The target was a DUF4279 domain-containing protein from Spirosoma.

Target sequence: MFTTWRLTQESPRLDRLATDYKSMSQTSIRVYLSVFGDCFDLTALTTLVGVTPTETGIKGQPIADRRTTYKETYWDLSIGPTESLDLAEVYEALLNKLNGSEEAICQFMSANHLSAKFNIVIYIVNGRTPGIYFNRAFLNSVEMLQAEVDIDTYVT

Starting nanobody, numbered sequentially along its chain: QVQLVESGGGLVQAGGSLRLSCVVSGSISKNNVTGWYRQAPGKQRELVAAIHNDGNKRYVDSVKGRFTISKDNAKKTVYLQMNSLKPEDTADYFCNLLNIGAGATDVWGQGTQVTVSS

Computed backbone of the complex, before any changes:
Amino acid sequence: MFTTWRLTQESPRLDRLATDYKSMSQTSIRVYLSVFGDCFDLTALTTLVGVTPTETGIKGQPIADRRTTYKETYWDLSIGPTESLDLAEVYEALLNKLNGSEEAICQFMSANHLSAKFNIVIYIVNGRTPGIYFNRAFLNSVEMLQAEVDIDTYVT
Amino acid sequence: QVQLVESGGGLVQAGGSLRLSCVVSGSISKNNVTGWYRQAPGKQRELVAAIHNDGNKRYVDSVKGRFTISKDNAKKTVYLQMNSLKPEDTADYFCNLLNIGAGATDVWGQGTQVTVSS
């Protein structure tokens, strides 16, 4: 425990995931798009997408109740956690919020040297596991944003 | 250089209407987005609505069905028609313009105050 504590740095995203895990009574899915990098105008991206982000952070600013700072500037748009065994239901809701803004986001990302990642978080309860399936609409958004896909599972 | 001037704010009874205007001066890229934001006392500035240069419009849930964003390209003006106003709509309203693909800086107006009395 002591060695693990020294090598592990907590982040606001990891703390949120741990809190969600404790509250889950059925298998649930969260999907979020993260746009991130060193420095960019978070308000400009918000205006561009036309949606208020779920969470943001500014690199170098103090994290509340911590002795550390944000390690990157990020803009996150999240759906869930939603009780579901249907992954597509959740990421399609995220795509609907983006409402076809992927090309404009990509132009903004190129101009600001940013990266994008789709994060899928699955809270598995009582062995009830969703299928992992990516439809063409999701894959097109991944390609347009030049994004990576990250899948994290938490099993009870 | 781009400048934005808001107008049309004022005092109105709950259930009333106002139309805000944002006049854009200076050189604007063809690929742009204009947004309306608001800030109530002691609160963070929040998005209300946005309109892309292609006419695509976005609204936050709290104003859908009550507010309409529009633009007149000939007058270089973006409007926010606010109907069925509620006391919680009381705020300073700010216009914001972003040139997509340019380096990161958006432009803000000075704001116009909207007060909705009950």
């Amino acid at each position: 425990m002591f060695t693990t504590w020294r090598l592990t740095q907590e982040s606001p995203r990891l703390d949120r995931l741990a809190t969600d895990y404790k509250s889950m009574s059925q298998t649930s899915i969260r999907v979020y798009l993260s746009v991130f990098g060193d420095c960019f105008d978070l308000t400009a991206l918000t205006t561009l997408v036309g949606v208020t982000p779920t969470e943001t952070g500014i690199k170098g600013q103090p994290i509340a109740d911590r002795r550390t700072t944000y390690k990157e500037t990020y803009w996150d748009l999240s759906i869930g956690p939603t009780e579901s065994l249907d992954l597509a239901e959740v990421y399609e809701a995220l795509l609907n919020k983006l409402n076809g803004s992927e090309e404009a986001i990509c132009q903004f990302m190129s101009a600001n040297h940013l990266s994008a990642k789709f994060n899928i978080v699955i809270y598995i309860v009582n062995g009830r596991t969703p299928g992992i399936y990516f439809n063409r609409a999701f894959l097109n958004s991944v390609e347009m944003l030049q994004a990576e896909v990250d899948i994290d599972t938490y099993v009870t | 250089q781009v400048q934005l001037v808001e107008s049309g704010g004022g005092l109105v009874q709950a259930g009333g209407s106002l139309r805000l205007s944002c006049v854009v001066s200076g050189s604007i890229s063809k690929n742009n987005v204009t947004g309306w934001y608001r800030q109530a006392p002691g609160k963070q500035r929040e998005l209300v609505a946005a309109i892309h240069n292609d006419g695509n419009k976005r609204y936050v849930d709290s104003v859908k069905g009550r507010f309409t964003i529009s633009k007149d390209n000939a007058k270089k003006t973006v409007y926010l028609q606010m109907n069925s106003l509620k006391p919680e709509d009381t705020a300073d309203y700010f216009c914001n313009l972003l040139n997509i693909g340019a380096g990161a800086t958006d432009v803000w107006g000075q704001g116009t105050q909207v007060t909705v009395s009950s």

All structures and binding effects described here were computed, and none were measured.

## Variant 1: positions 35, 58 and 106

The binder's Gly35 was changed to Glu, Arg58 to Lys and Asp106 to Ser. Gly35 had grazed target Thr47, Arg58 had hydrogen-bonded to the backbone of target Val49, Leu98 and Asn99, and Asp106 had rested on target Ala44, near the like-charged Asp41.

With these swaps, predicted binding fell sharply. No reliable complex emerged, perhaps because Glu35 forced a charge into a tight space.

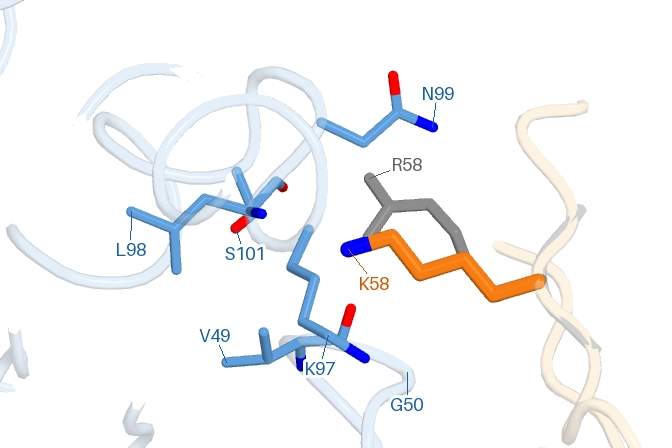
Arg58 to Lys on the earlier pose, near target Val49, Leu98 and Asn99 (old side chain gray, new orange, target blue). Each close-up shows one of several predicted models, with close polar atoms joined by dashes; only those that persist from model to model count as bonds in the text.

## Variant 2: positions 33 and 100

Val33 in CDR1 became Asn, and Ile100 in CDR3 became Val. Both had leaned on target Leu48, and Val33 also on Thr47.

The computed effect was a large reduction in binding, with no dependable pose. A polar group and a shorter side chain may both have left hydrophobic Leu48 poorly covered.

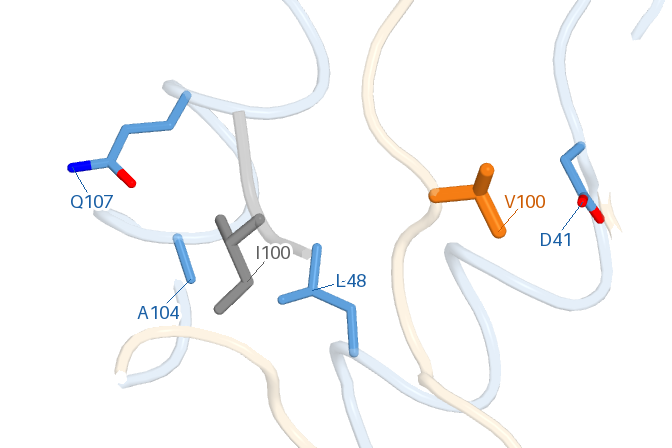
Ile100 to Val on the earlier pose, near target Leu48, Ala104 and Gln107.

## Variant 3: positions 33 and 58

Val33, which lay against target Thr47 and Leu48, became Gln. Arg58, which bonded to the target backbone, became Ser.

The binder ended up far weaker in the prediction and could not be placed with confidence. A polar residue at 33 was again a suspect, though Ser58 may have contributed.

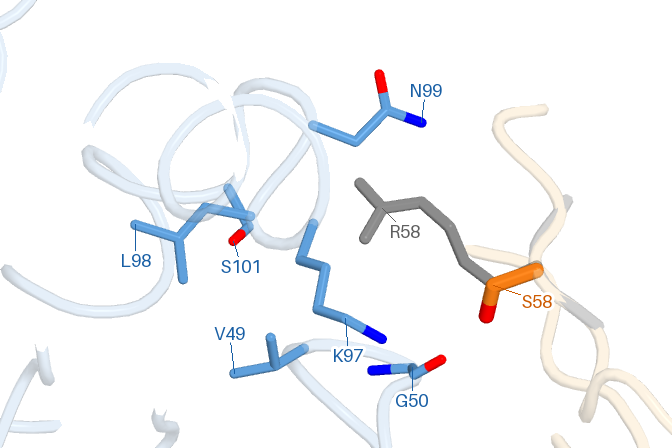
Arg58 to Ser on the earlier pose, near target Val49, Gly50 and Asn99.

## Variant 4: positions 52, 99 and 100

The swaps were His52 to Arg, Asn99 to Asp and Ile100 to Leu. His52 had hydrogen-bonded to the backbone of target Leu48, and Ile100 had touched that residue. The binder's Asn99 had no stable partner.

Predicted affinity improved, making this variant the incumbent, the design to beat. Leu100 reached target Ala104 and Phe108 as well as Leu48, while Arg52 only skimmed target Gly100 and Ser101, and Asp99 stayed unengaged. Broader hydrophobic packing was a plausible cause, though no swap was tested alone.

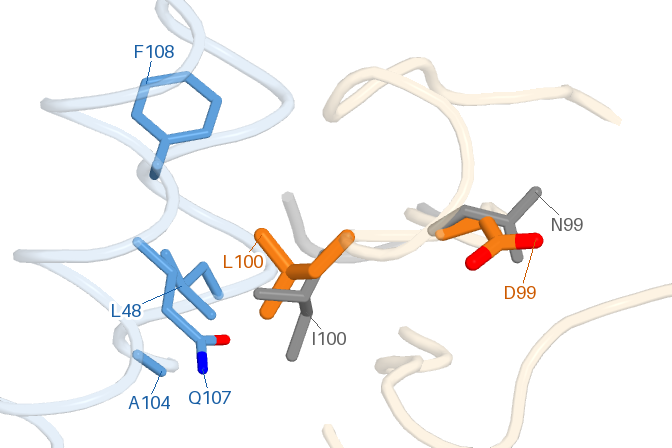
Ile100 to Leu and Asn99 to Asp, with target Leu48, Ala104 and Phe108.

## Variant 5: positions 98 and 100

In CDR3, Leu98 became Pro and Leu100 became Gly. Together the leucines had covered target Ala44, Leu48, Ala104 and Phe108.

The modelled hold on the target was much weaker, and the pose became uncertain. The swaps probably stripped away hydrophobic packing, and proline may have distorted the loop.

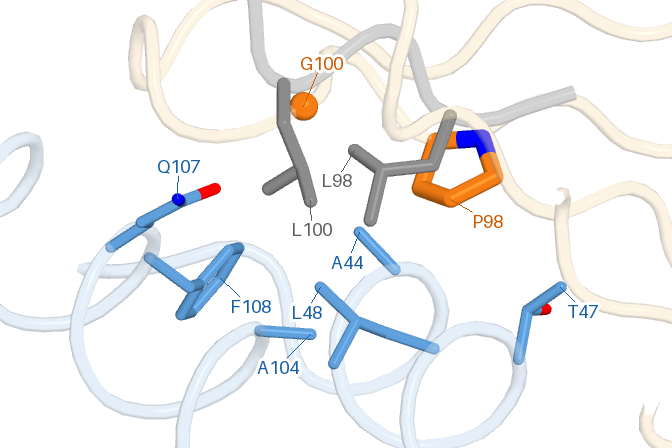
Leu98 to Pro and Leu100 to Gly, with target Ala44, Leu48 and Phe108.

## Variant 6: positions 100 and 103

Leu100, seated on target Leu48, Ala104 and Phe108, became Arg. Gly103, which brushed target Ala111, became Ala.

This variant was expected to bind far less avidly than the incumbent. It yielded no credible complex, possibly because burying arginine's charge against a nonpolar patch is costly.

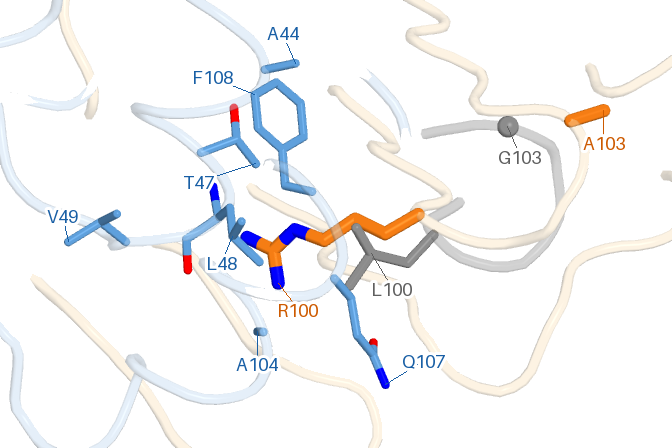
Leu100 to Arg and Gly103 to Ala on the earlier pose, near target Leu48 and Phe108.

## Variant 7: positions 35 and 58

Gly35, close to target Thr47, became Asp. Arg58, which bonded to the backbone of target Val49 and lay on Gly50, became Lys.

Computed binding dropped steeply, leaving no trustworthy pose. As in variant 1, an acid at 35 came with Lys58, so their effects could not be separated.

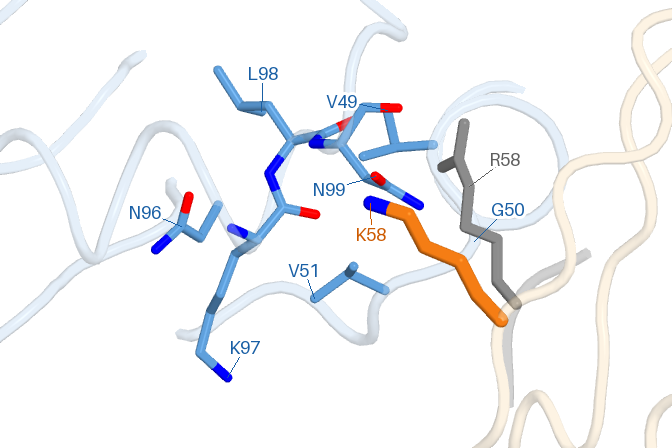
Arg58 to Lys on the earlier pose, near target Val49 and Gly50.

## Variant 8: positions 104 and 106

The binder's Ala104, which touched target Phe108, became Phe. Asp106, on target Ala44 and near Asp41, became Ser.

The predicted effect was an improvement, and this variant became the incumbent. Phe104 spread over target Leu48, Gln107, Phe108 and Ala111, while Ser106 barely met Asp41. Added packing and relief of charge repulsion may have outweighed contacts lost by the binder's Asn31, Val33 and Tyr37.

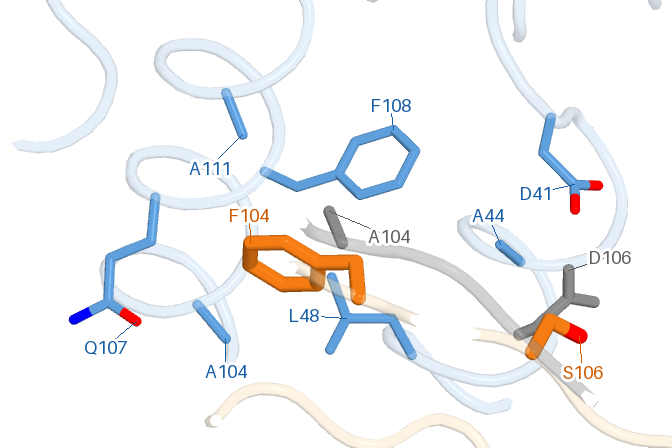
Ala104 to Phe and Asp106 to Ser, with target Asp41, Leu48, Phe108 and Ala111.

## Variant 9: positions 56 and 58

In CDR2, Asn56 became Ile and Arg58 became Asn. Asn56 had hydrogen-bonded to target Asn99, and Arg58 to the backbone of target Val49 and Lys97.

The binder ended up about level with the incumbent in predicted strength, so neither swap was kept. Ile56 hardly touched target Asn99, but Asn58 bonded to it and retained the contact with Gly50, which may have compensated.

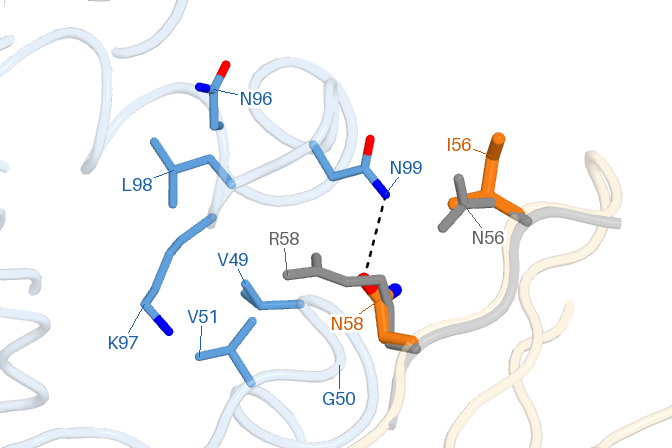
Arg58 to Asn and Asn56 to Ile, with target Val49, Gly50, Lys97 and Asn99.

## Variant 10: positions 98, 104 and 106

Leu98 became Tyr, Phe104 became Ile and Ser106 became Gly. Leu98 had contacted target Ala44 and Leu48, Phe104 the patch around target Phe108, and Ser106, faintly, target Asp41.

Predicted affinity showed no real departure from the incumbent, which stayed. Tyr98 met target Ala44 and Phe108, Ile104 made only glancing contacts, and the Gly106 backbone bonded to Asp41. The binder's Asn31, Val33 and Tyr37 regained contacts while Asn56 lost its bond, so gains and losses seemingly cancelled.

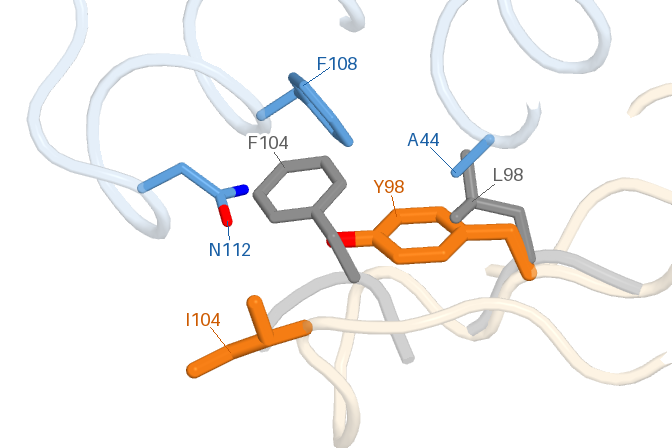
Phe104 to Ile and Leu98 to Tyr, with the old binder laid on the new pose, near target Ala44, Phe108 and Asn112.

## Variant 11: positions 58 and 104

Arg58, bonded to the backbone of target Val49 and Lys97, became Asn. Phe104, on the patch around target Phe108, became Lys.

The modelled hold was stronger, and this variant took over as incumbent. Asn58 hydrogen-bonded to target Asn99. Lys104 lay along target Ala111 and Asn112 and bonded to the Ala111 backbone, perhaps suiting the helix end, where carbonyls welcome a positive charge. The binder's Asn31 and Val33 also recovered contacts, so the benefit may have been distributed.

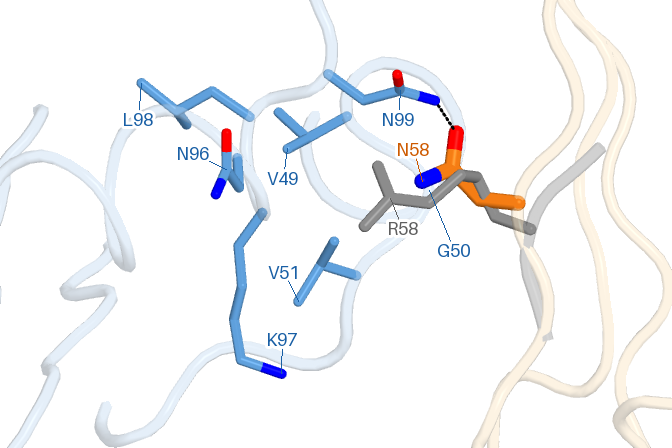
Arg58 to Asn, with target Val49, Gly50, Lys97 and Asn99.

## Variant 12: positions 33 and 50

Val33, against target Thr47 and Leu48, became Asp. Ala50, which grazed target Thr47 and Gly50, became Lys.

This variant was predicted to bind much less avidly and had no convincing pose. Both swaps probably pushed charges into a closely fitted area.

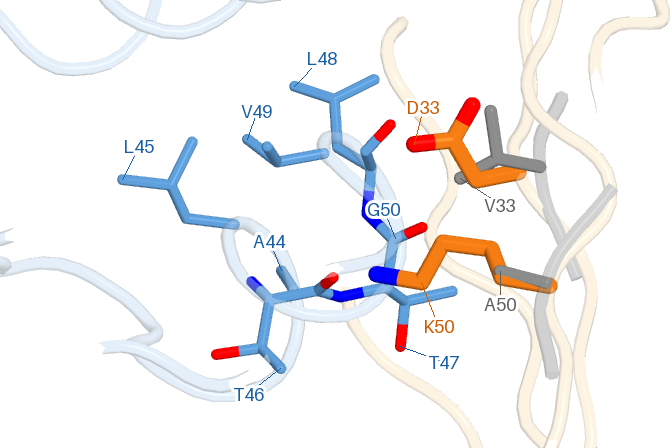
Val33 to Asp and Ala50 to Lys on the earlier pose, near target Thr47, Leu48 and Gly50.

## Variant 13: positions 104 and 105

Lys104, which engaged target Ala111 and Asn112, became Gly. Thr105, just touching target Asp41, became Arg.

Computed binding stayed put, as did the incumbent. Gly104 made only light contacts, and Arg105 formed no salt bridge with Asp41. The contacts did not explain the tie, which suggested that Lys104 was replaceable.

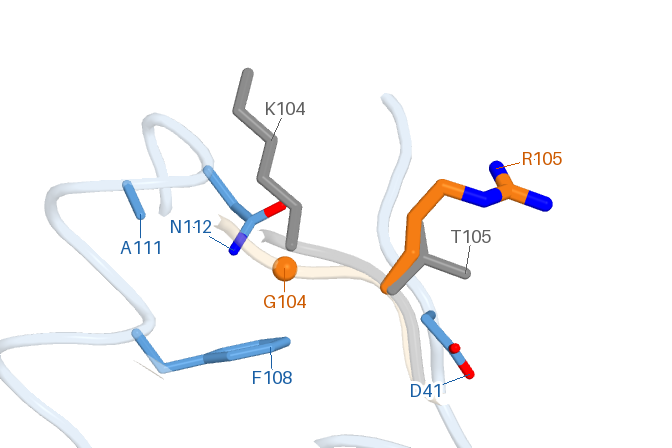
Lys104 to Gly and Thr105 to Arg, with target Asp41, Ala111 and Asn112.

## Variant 14: positions 52 and 104

Arg52 reverted to His, and Lys104 became Asp. Arg52 had by now bonded to the backbone of target Asn99 and rested on Ser101, while Lys104 bonded to the backbone of target Ala111.

The effect was a large predicted reduction, with no well-defined complex. Aspartate may have been repelled by carbonyls at the helix end, and losing Arg52's contacts could also have mattered.

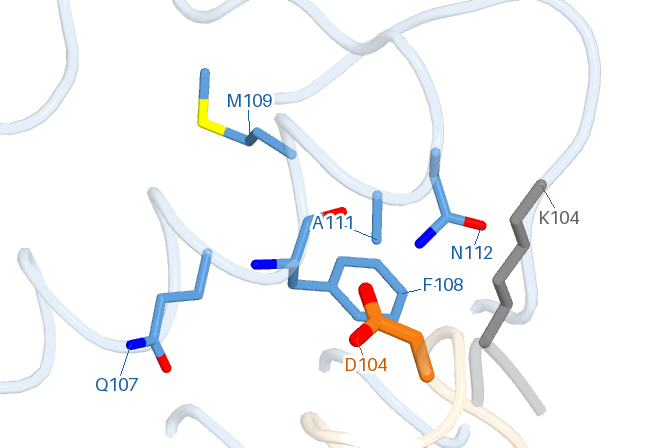
Lys104 to Asp on the earlier pose, near target Phe108, Ala111 and Asn112.

## Variant 15: positions 56 and 106

Asn56, hydrogen-bonded to target Asn99, became Tyr. Ser106, which now bonded to target Asp41 and touched Ala44, became Thr.

The binder ended up weaker in the prediction, and the incumbent remained. Thr106 preserved serine's contacts, whereas Tyr56 merely rested on Asn99. The lost bonds may have contributed, although variant 9 had tolerated Ile56, so tyrosine's bulk was another possibility.

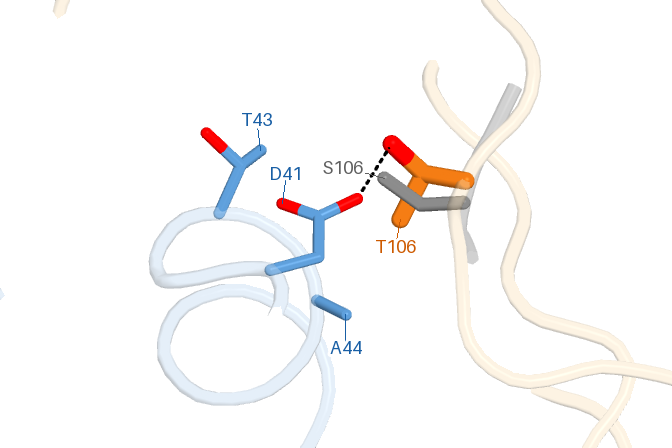
Ser106 to Thr, with target Asp41, Thr43 and Ala44.

## The resulting design

Variant 11 was the best overall, with a confidently modelled interface and far better predicted binding than the start. It carried His52 to Arg, Arg58 to Asn, Asn99 to Asp, Ile100 to Leu, Ala104 to Lys and Asp106 to Ser.

Final sequence: QVQLVESGGGLVQAGGSLRLSCVVSGSISKNNVTGWYRQAPGKQRELVAAIRNDGNKNYVDSVKGRFTISKDNAKKTVYLQMNSLKPEDTADYFCNLLDLGAGKTSVWGQGTQVTVSS

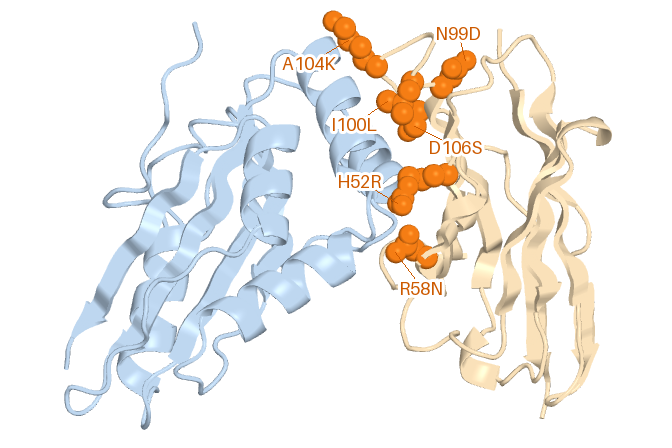
The final complex, with the target pale blue, the binder pale orange and changed side chains as orange spheres.

## What the target wants

The predictions favored hydrophobic side chains at binder positions 33, 98 and 100, covering target Ala44, Thr47, Leu48 and Phe108. The unchanged binder residues Tyr37, Leu47, Asn96 and Trp108 held the target stretch from Thr43 to Val51, and Asn31 bonded to target Gln107.

Around this core they favored hydrogen bonding, with Arg52, Asn56 and Asn58 meeting target Asn99, and a small, uncharged residue at 106 facing target Asp41. Position 104 accepted varied side chains, with Lys in the best design.

The combinations predicted to do worst contained polar residues at 33, charges at 35, 50 or 100, smaller residues at 100, Pro98 or Asp104. Lys58 and Ser58 also appeared only in such variants. Because swaps always came in groups, these are patterns to avoid rather than isolated causes.